Mutating a minibinder against a MarR family transcriptional regulator

The starting design is a 64-residue helical minibinder that sits mainly with its third and fourth helices against the target, a MarR family transcriptional regulator from Bacillales. All structures and binding outcomes here are computed predictions, not measurements.

Target sequence: METMDDGTADDLRLFRIWSRASRAIFSNVGRDIESHGLSPDNFMILELLYNKGPQPIQKISERLEIPSGSITYVIDKLEKKGYVERRQSQEDRRTSNAVLTDEGRDLFDDIFPKHAAMISRNLSVVSAEEKRVLAELLKRIGLHAVAMGEEQKG

Starting binder: LEEELMRMNLGELVVMAFQKAGDSYAEILRAQQLFEQVQKYGSDPKMAEKLKEKLRRFIKAQVQ

A model of the two together, with the target as the first chain:
């Protein structure tokens, strides 16, 4: 077996470190969402409505890729919890919007800053400047990876 | 767009999902969840086809 050179071994080490760090952080993201009594779909629907306002239910299904057979069930559960309500479109009565209730908005006014703080704590071991450098490096690597994929097509 | 997405493999679709994901946190988080499903199930041919369809649907929704 040929041994890898030191540069390739270092690249594989970096890749493994990045992959493990990413998985750990996203595991903490999932646990934080669950700690607020929400499934991932619940959290994403509520965040979308919180950020973007009322949305047609089929648009939510598409934007968040929640199967159309499931979206009604998930919205029904959020309605029973008091966080979302359906509002029939005045212009097209066959369509329904999901709308965040005052209770749903109050929930997210409380939990989203806590969620963001959890992310900040995961990143707190590095300085603001180090985070800025890391973001630039990841963007550069990502754009290069995209460019490599385009070369194979053309 | 549709024709381009149909030619992409699973890895290419994941990359495009992150590139096209909207600015909302929910859309970014959903792209990440789809990526995790690819990592876990992407080697099963039946699941790979289902995941490609999910990714295509997601990407199209982000562009519109």
């Amino acid at each position: 077996m040929e041994t890898m050179d030191d540069g390739t071994a270092d690249d594989l080490r970096l890749f493994r470190i990045w992959s493990r760090a990413s998985r750990a952080i996203f595991s903490n993201v999932g646990r934080d969402i669950e700690s607020h009594g929400l499934s991932p779909d619940n959290f994403m629907i509520l965040e979308l409505l919180y950020n973007k306002g009322p949305q047609p239910i089929q648009k939510i299904s598409e934007r968040l890729e929640i199967p159309s057979g499931s979206i009604t069930y998930v919205i029904d559960k959020l309605e029973k919890k008091g966080y979302v309500e359906r509002r029939q479109s005045q212009e097209d009565r066959r369509t329904s919007n999901a709308v965040l209730t005052d209770e749903g908005r109050d929930l997210f006014d409380d939990i989203f800053p806590k969620h963001a703080a959890m992310i900040s704590r995961n990143l707190s071991v590095v300085s603001a400047e180090e985070k800025r450098v890391l973001a630039e490096l990841l963007k550069r690597i990502g754009l290069h990876a995209v460019a490599m994929g385009e070369e194979q097509k053309g | 767009l549709e024709e381009e997405l149909m030619r992409m493999n699973l890895g290419e679709l994941v990359v495009m999902a992150f590139q096209k994901a909207g600015d909302s946190y929910a859309e970014i988080l959903r792209a990440q969840q789809l990526f995790e499903q690819v990592q876990k199930y992407g080697s099963d041919p039946k699941m790979a086809e289902k995941l490609k369809e999910k990714l295509r649907r997601f990407i199209k929704a982000q562009v519109q």

On binder helix 3, Tyr25, Ala26, Leu29 and Arg30 cover a largely hydrophobic surface around the target's Phe43 and Met44. Helix 4 lies along the target's Glu62, Arg63 and Glu65, where a helix runs into a loop. Each variant is made from and compared with the reference, meaning the best design so far, and its mutations carry forward only if it improves on that design.

The first mutation is Gln62Asn on helix 4, where the glutamine hydrogen bonds to the backbone of target Arg63. Here's the deal with this variant: it is predicted to bind about as well as the start. Asparagine makes the same hydrogen bond, so an amide one carbon shorter apparently still reaches.

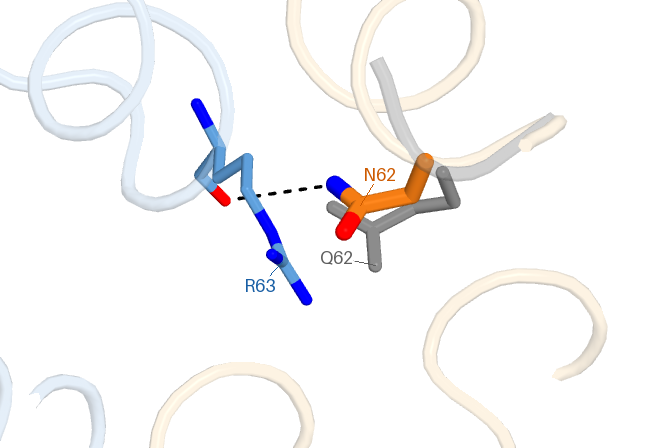
Gln62Asn beside target Arg63, with the old side chain gray, the new one orange and the target residue blue. Dashes in these pictures mark polar contacts in a single prediction; the description keeps to bonds found in a majority of the models.

Gln19Val+Lys54Arg changes a helix 2 glutamine resting on target Val146 and a helix 4 lysine lying against target Glu65. The sequence containing both is modelled to bind with about unchanged tightness. Val19 keeps the Val146 contact, and Arg54 adds a salt bridge to Glu65. An extra charge pair need not pay, since both partners must shed water to form it.

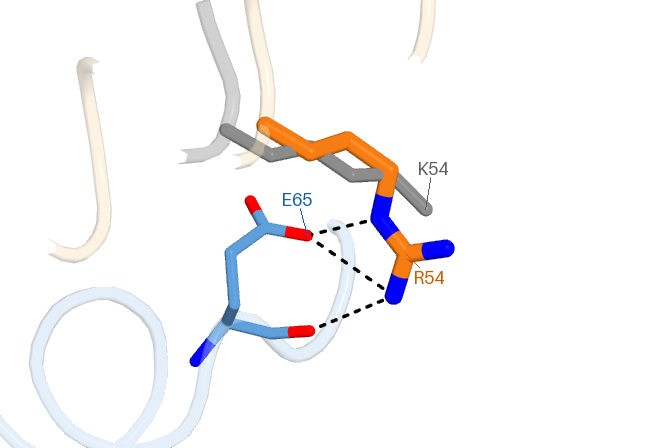
Lys54Arg with target Glu65.

Leu34Arg replaces a helix 3 leucine that only grazes target Glu65. Try it, and binding holds steady, per the model. Arg34 forms a salt bridge with Glu65, but binder Lys54 and Arg57 lose their packing and salt bridge there, respectively, and Arg57 also loses its hydrogen bond to target Ser61. It looks like an even trade.

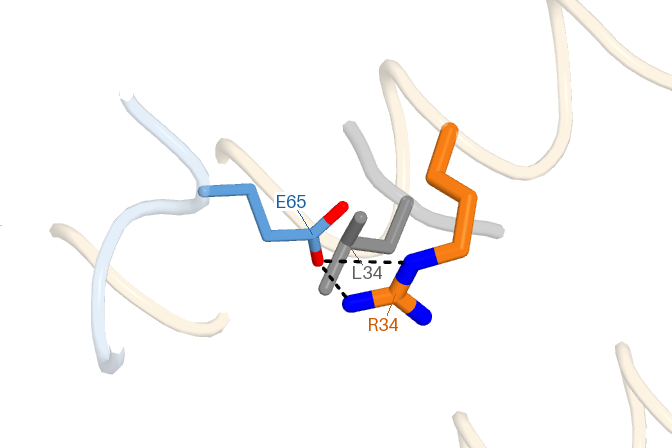
Leu34Arg with target Glu65.

Arg30Lys alters an arginine that lies across target Met44 and Leu64, hydrogen bonds to the backbone of Leu64 and Glu65, and pairs with the Glu65 charge. Of the two, reference and variant, neither is the better predicted binder. Lysine keeps the packing and the Leu64 hydrogen bond but merely rests against Glu65, and binder Arg57 lets go of target Ser61. Another long, positive side chain seems an adequate substitute.

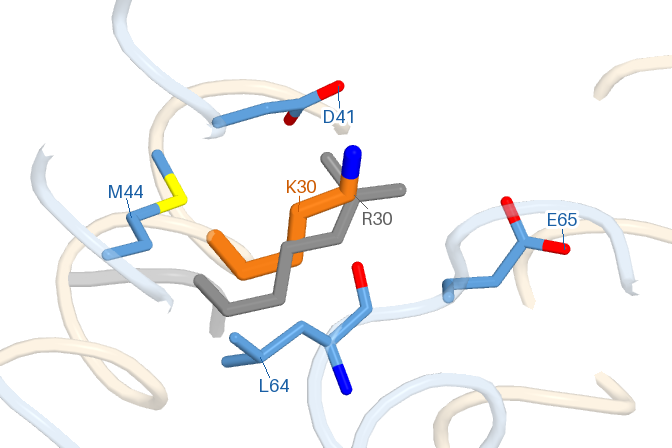
Arg30Lys among target Asp41, Met44, Leu64 and Glu65.

Ala26Tyr changes an alanine that sits against target Met44 and Glu47, with its backbone hydrogen bonded to Glu47. The predicted change in binding is a large decrease. The variant has no reliable bound structure from which to read contacts. Most likely the helix lies so close to the target here that a methyl fits and an aromatic ring does not.

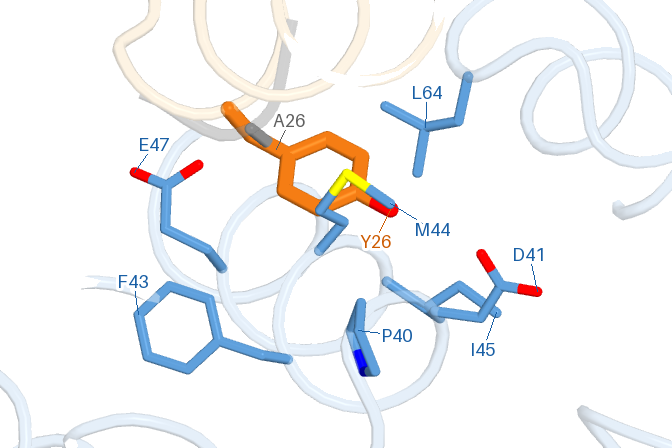
Ala26Tyr laid onto the earlier design's pose, with target residues including Phe43, Met44 and Glu47.

Tyr25Phe+Arg30Lys combines the lysine swap beside target Met44 and Leu64 with removal of a hydroxyl. Binder Tyr25 nestles among target Phe43, Glu47, Phe112, His115 and Ile119 and hydrogen bonds to His115. The deal with this pair is that it is expected to bind worse. Its placement is uncertain, but Arg30Lys alone is neutral, so suspicion falls on the missing hydroxyl and its bond to His115. An effect of the combination remains possible.

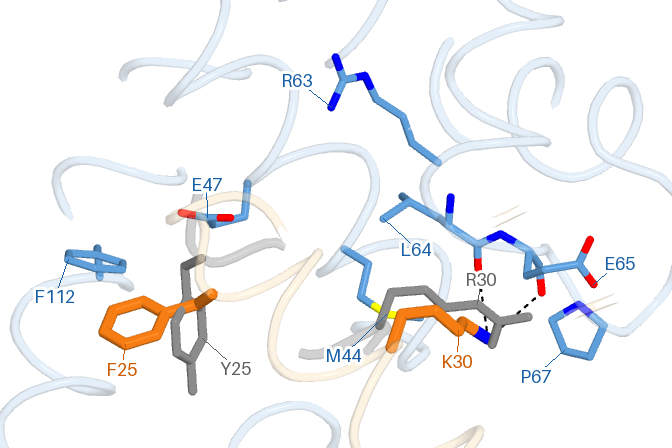
Tyr25Phe+Arg30Lys with target residues including Met44, Glu47, Leu64 and Phe112.

Ile28Phe+Gln62Asn changes a helix 3 isoleucine with no consistent target contact, along with the glutamine bonded to the backbone of target Arg63. The sequence containing them is predicted to bind more tightly and becomes the reference. Phe28 reaches target Phe26 and Asn62 keeps the backbone bond, though binder Arg57 loses its bond to target Ser61. Since Gln62Asn alone makes little difference, the new contact between aromatic rings probably supplies the gain.

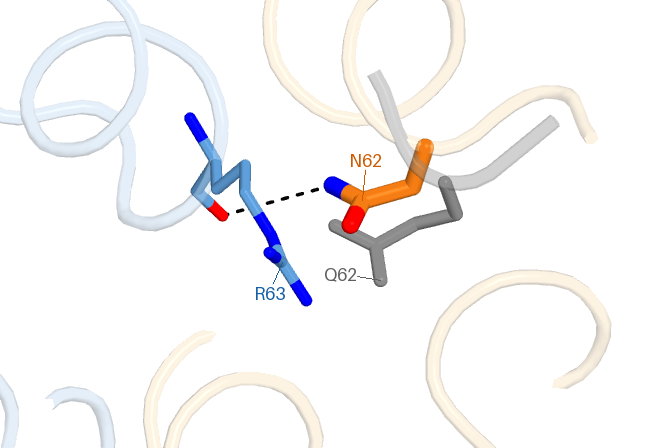
Gln62Asn, one mutation of this pair, with target Arg63.

Ala26Asp+Glu27Met replaces the alanine, now touching target Met44, Glu47 and Leu48, and a glutamate that lies against target Arg63 in a salt bridge. With these in place, modelled binding drops sharply, and no dependable complex emerges. Aspartate would push a negative charge into a tight spot beside target Glu47, a plausible cause, although this variant cannot separate the two mutations.

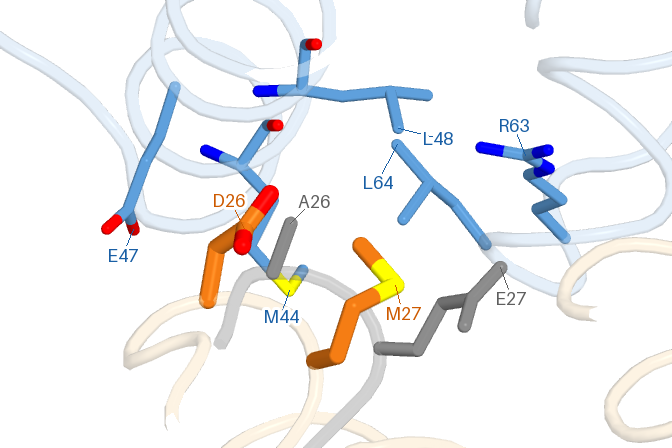
Ala26Asp+Glu27Met with target Met44, Glu47, Leu48, Arg63 and Leu64.

Asp23Ile sits in the binder loop before helix 3, where the aspartate just brushes target Lys52. Between this variant and the reference, the better predicted binder is the reference. Isoleucine brushes Lys52 too, so the contacts don't explain the loss. Perhaps aspartate better suits the loop's shape or the nearby positive charge.

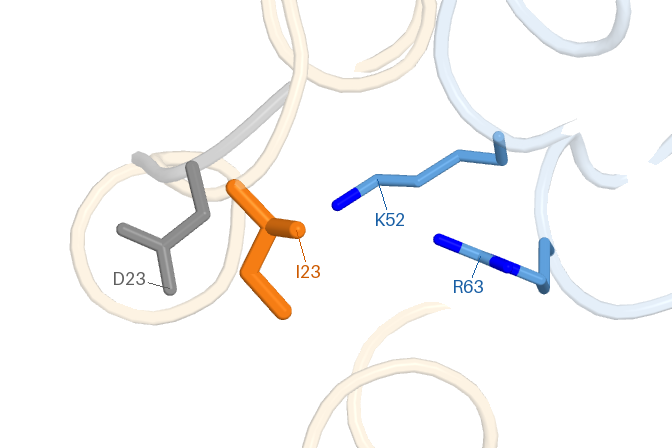
Asp23Ile with target Lys52 and Arg63.

Lys20Ala trims a helix 2 lysine that has no lasting contact with the target. The computed change in binding is an increase, and Ala20 joins the reference. Alanine makes no steady contact either, but elsewhere binder Ser24 gains a hydrogen bond to target Lys52, Glu27 settles against target Leu64, and Asn62 against target Arg63. The effect looks indirect: alanine favors helices and may help the binder hold its shape.

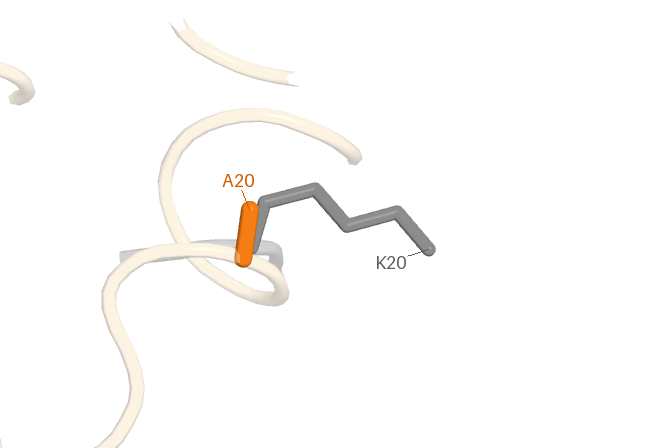
Lys20Ala, with no target residue near enough to be drawn.

Ala26Phe+Arg30Lys revisits the alanine against target Met44 and Glu47, plus the arginine, which now forms its salt bridge with target Asp41 while still contacting Met44 and Leu64. Here the story is far worse predicted binding, with no trustworthy pose. Given that lysine was tolerated earlier and Ala26Tyr was not, crowding by the ring is the likelier cause.

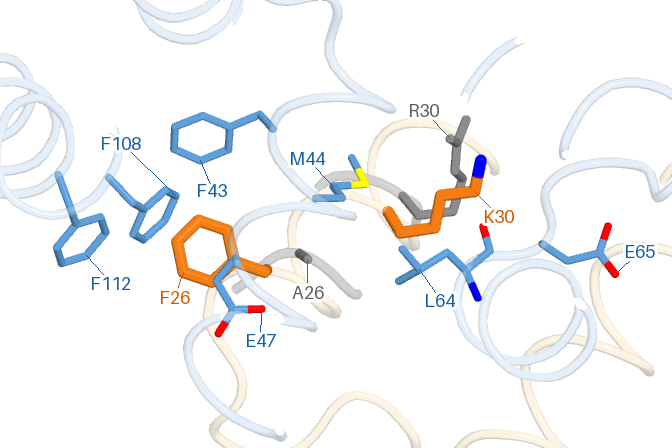
Ala26Phe+Arg30Lys with target residues including Phe43, Met44, Glu47 and Leu64.

Leu29Met+Arg30Val changes a leucine seated on target Phe43 and Met44 and the arginine paired with target Asp41. The sequence containing these is predicted to bind more loosely. Met29 holds Met44 but loses Phe43, while Val30 touches Met44 and Leu64 without the salt bridge or backbone hydrogen bond. Other contacts go too, including binder Phe58 against target Glu65. Either mutation, or both, could be responsible.

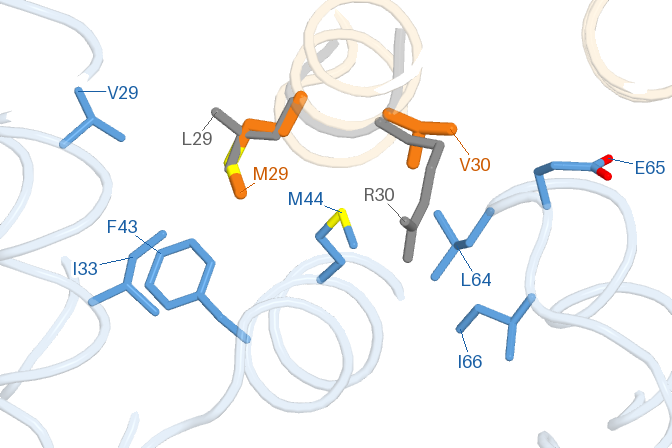
Leu29Met+Arg30Val with target residues including Phe43, Met44 and Leu64.

Glu27Leu replaces a glutamate that, in this reference, forms salt bridges with target Lys52 and Arg63 and touches Leu64. Try it, and binding rises, per the model, so Leu27 is carried forward. The leucine lies against Arg63, binder Asn62 gains a further hydrogen bond to that arginine, and binder Ser24 loses its bond to Lys52. Arginine has a nonpolar stem beneath its charged tip, and covering it may be worth more here than pairing charges.

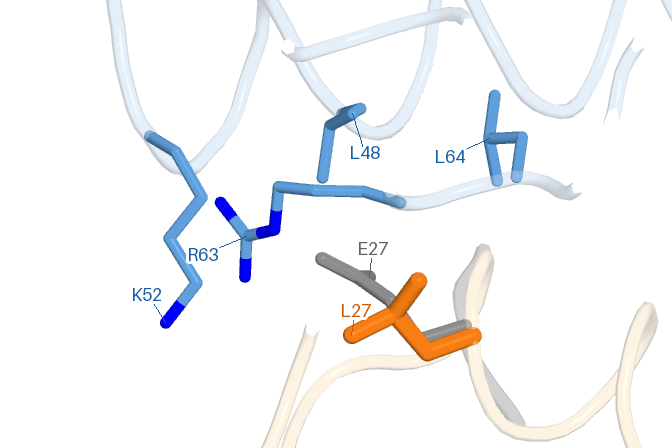
Glu27Leu with target Leu48, Lys52, Arg63 and Leu64.

Leu29Phe+Phe58Lys alters the leucine on target Phe43 and Met44 and a helix 4 phenylalanine resting on target Arg63 and Glu65. Of the two designs, the reference is the better predicted binder by a wide margin. The variant cannot be placed with confidence. A ring could overcrowd position 29, and lysine at 58 would swap a flat packing surface for a positive charge near Arg63, but neither effect is isolated.

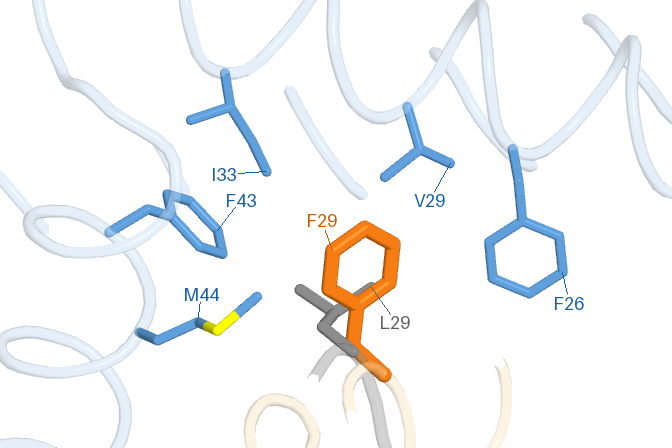
Leu29Phe with target Phe26, Val29, Ile33, Phe43 and Met44.

Arg30Asn changes only the arginine that pairs with target Asp41, covers Met44 and Leu64, and hydrogen bonds to the Leu64 backbone. The predicted change in binding is a steep decrease. Asparagine retains the packing and the backbone bond but has no salt bridge. With lysine tolerated earlier, this suggests that positive charge and reach are what count here.

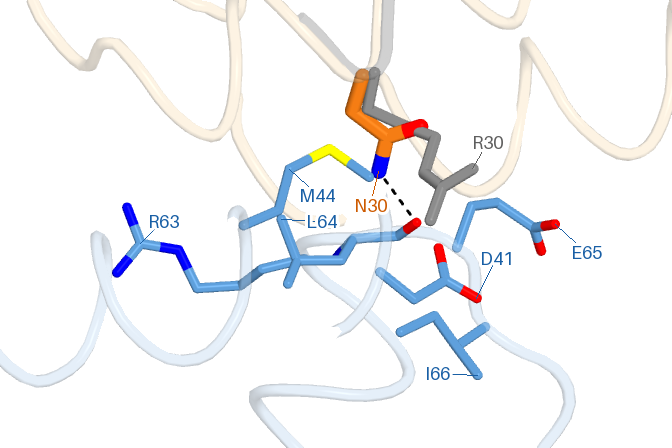
Arg30Asn with target residues including Asp41, Met44, Leu64 and Glu65.

Glu12Arg reverses the charge of a helix 2 residue in glancing contact with target Lys153. The deal with this one is that it is expected to bind about the same. Arg12 skims target Gly149, Gln152, Lys153 and Gly154 without engaging them firmly. This position is probably too peripheral for its charge to matter much.

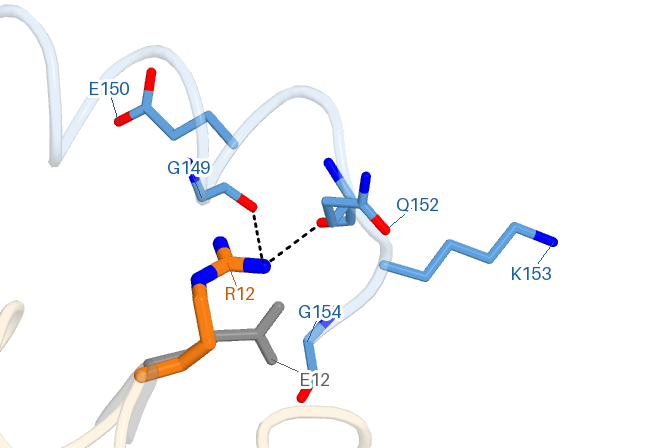
Glu12Arg with target Gly149, Glu150, Gln152, Lys153 and Gly154.

Tyr25Ser replaces the tyrosine that fits among target Phe43, Glu47, Phe112 and His115 and hydrogen bonds to the histidine. The sequence containing serine is modelled to bind far more loosely, with no convincing bound arrangement. Serine has a hydroxyl but presumably neither fills the space nor reaches His115. Together with the phenylalanine variant, this suggests a need for both ring and hydroxyl.

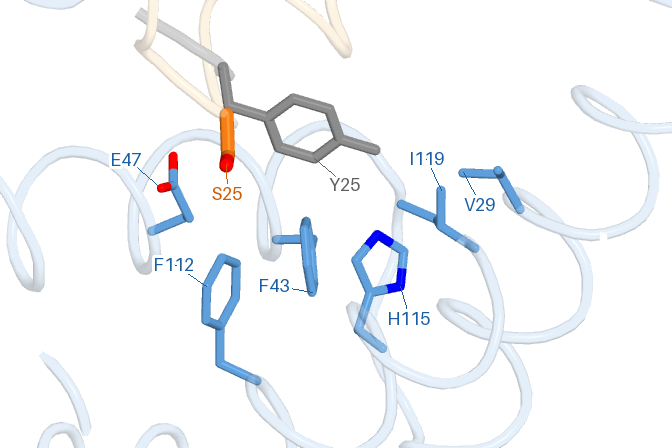
Tyr25Ser with target residues including Phe43, Glu47, Phe112 and His115.

Arg30Tyr puts an aromatic residue in place of the arginine spanning target Asp41, Met44 and Leu64. Try it, and computed binding drops. Tyrosine lies on target Met44, Leu64 and Glu65 and hydrogen bonds to Glu65, but the Asp41 salt bridge and Leu64 backbone bond disappear, and binder Lys54 and Arg57 stop packing against Glu65. Its size may partly offset the missing charge, which would explain why it costs less than asparagine.

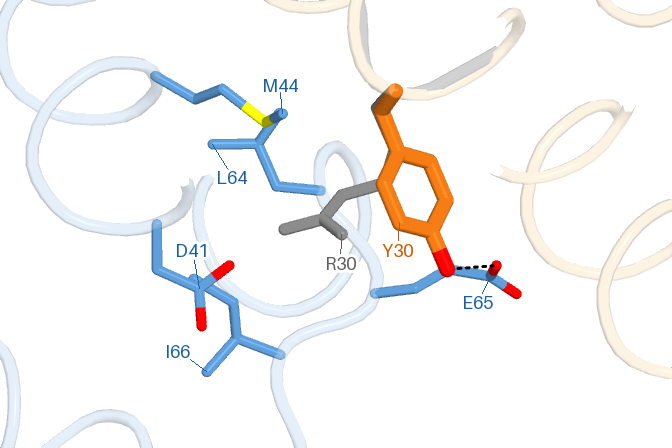
Arg30Tyr with target Asp41, Met44, Leu64, Glu65 and Ile66.

The best design overall is Lys20Ala+Glu27Leu+Ile28Phe+Gln62Asn. It is predicted to bind far better than the start, and its interface is modelled with confidence.

Final binder: LEEELMRMNLGELVVMAFQAAGDSYALFLRAQQLFEQVQKYGSDPKMAEKLKEKLRRFIKANVQ

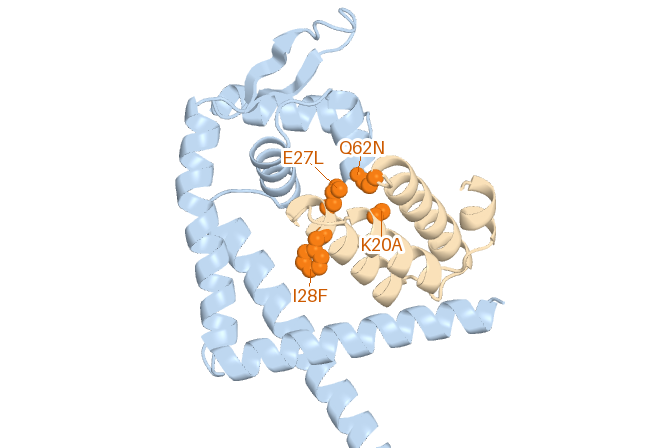
The whole final complex, with the target pale blue, the binder pale orange and the side chains that differ from the start as orange spheres.

For this target, the predictions favor an interface carried by binder helix 3. They favor tyrosine at 25, set against target Phe43 and Phe112 and bonded to His115, and a small alanine at 26 against target Met44 and Glu47. Leucine suits position 27 along target Arg63, and phenylalanine at 28 appears to extend the interface to target Phe26. Position 30 prefers a long, positive side chain that crosses target Met44 and Leu64 near Asp41 and Glu65. Binder Leu29 and Phe58 are sensible hydrophobic residues to keep, though they are only changed in double mutants. Away from the center, alanine beats lysine at 20 and aspartate beats isoleucine at 23, while either amide serves at 62.

The predictions argue against bulk, and probably negative charge, at binder position 26, against stripping the ring or hydroxyl from Tyr25, and against uncharged replacements for Arg30. New salt bridges to target Glu65 bring no clear gain, whereas nonpolar contact beside the central patch looks more rewarding.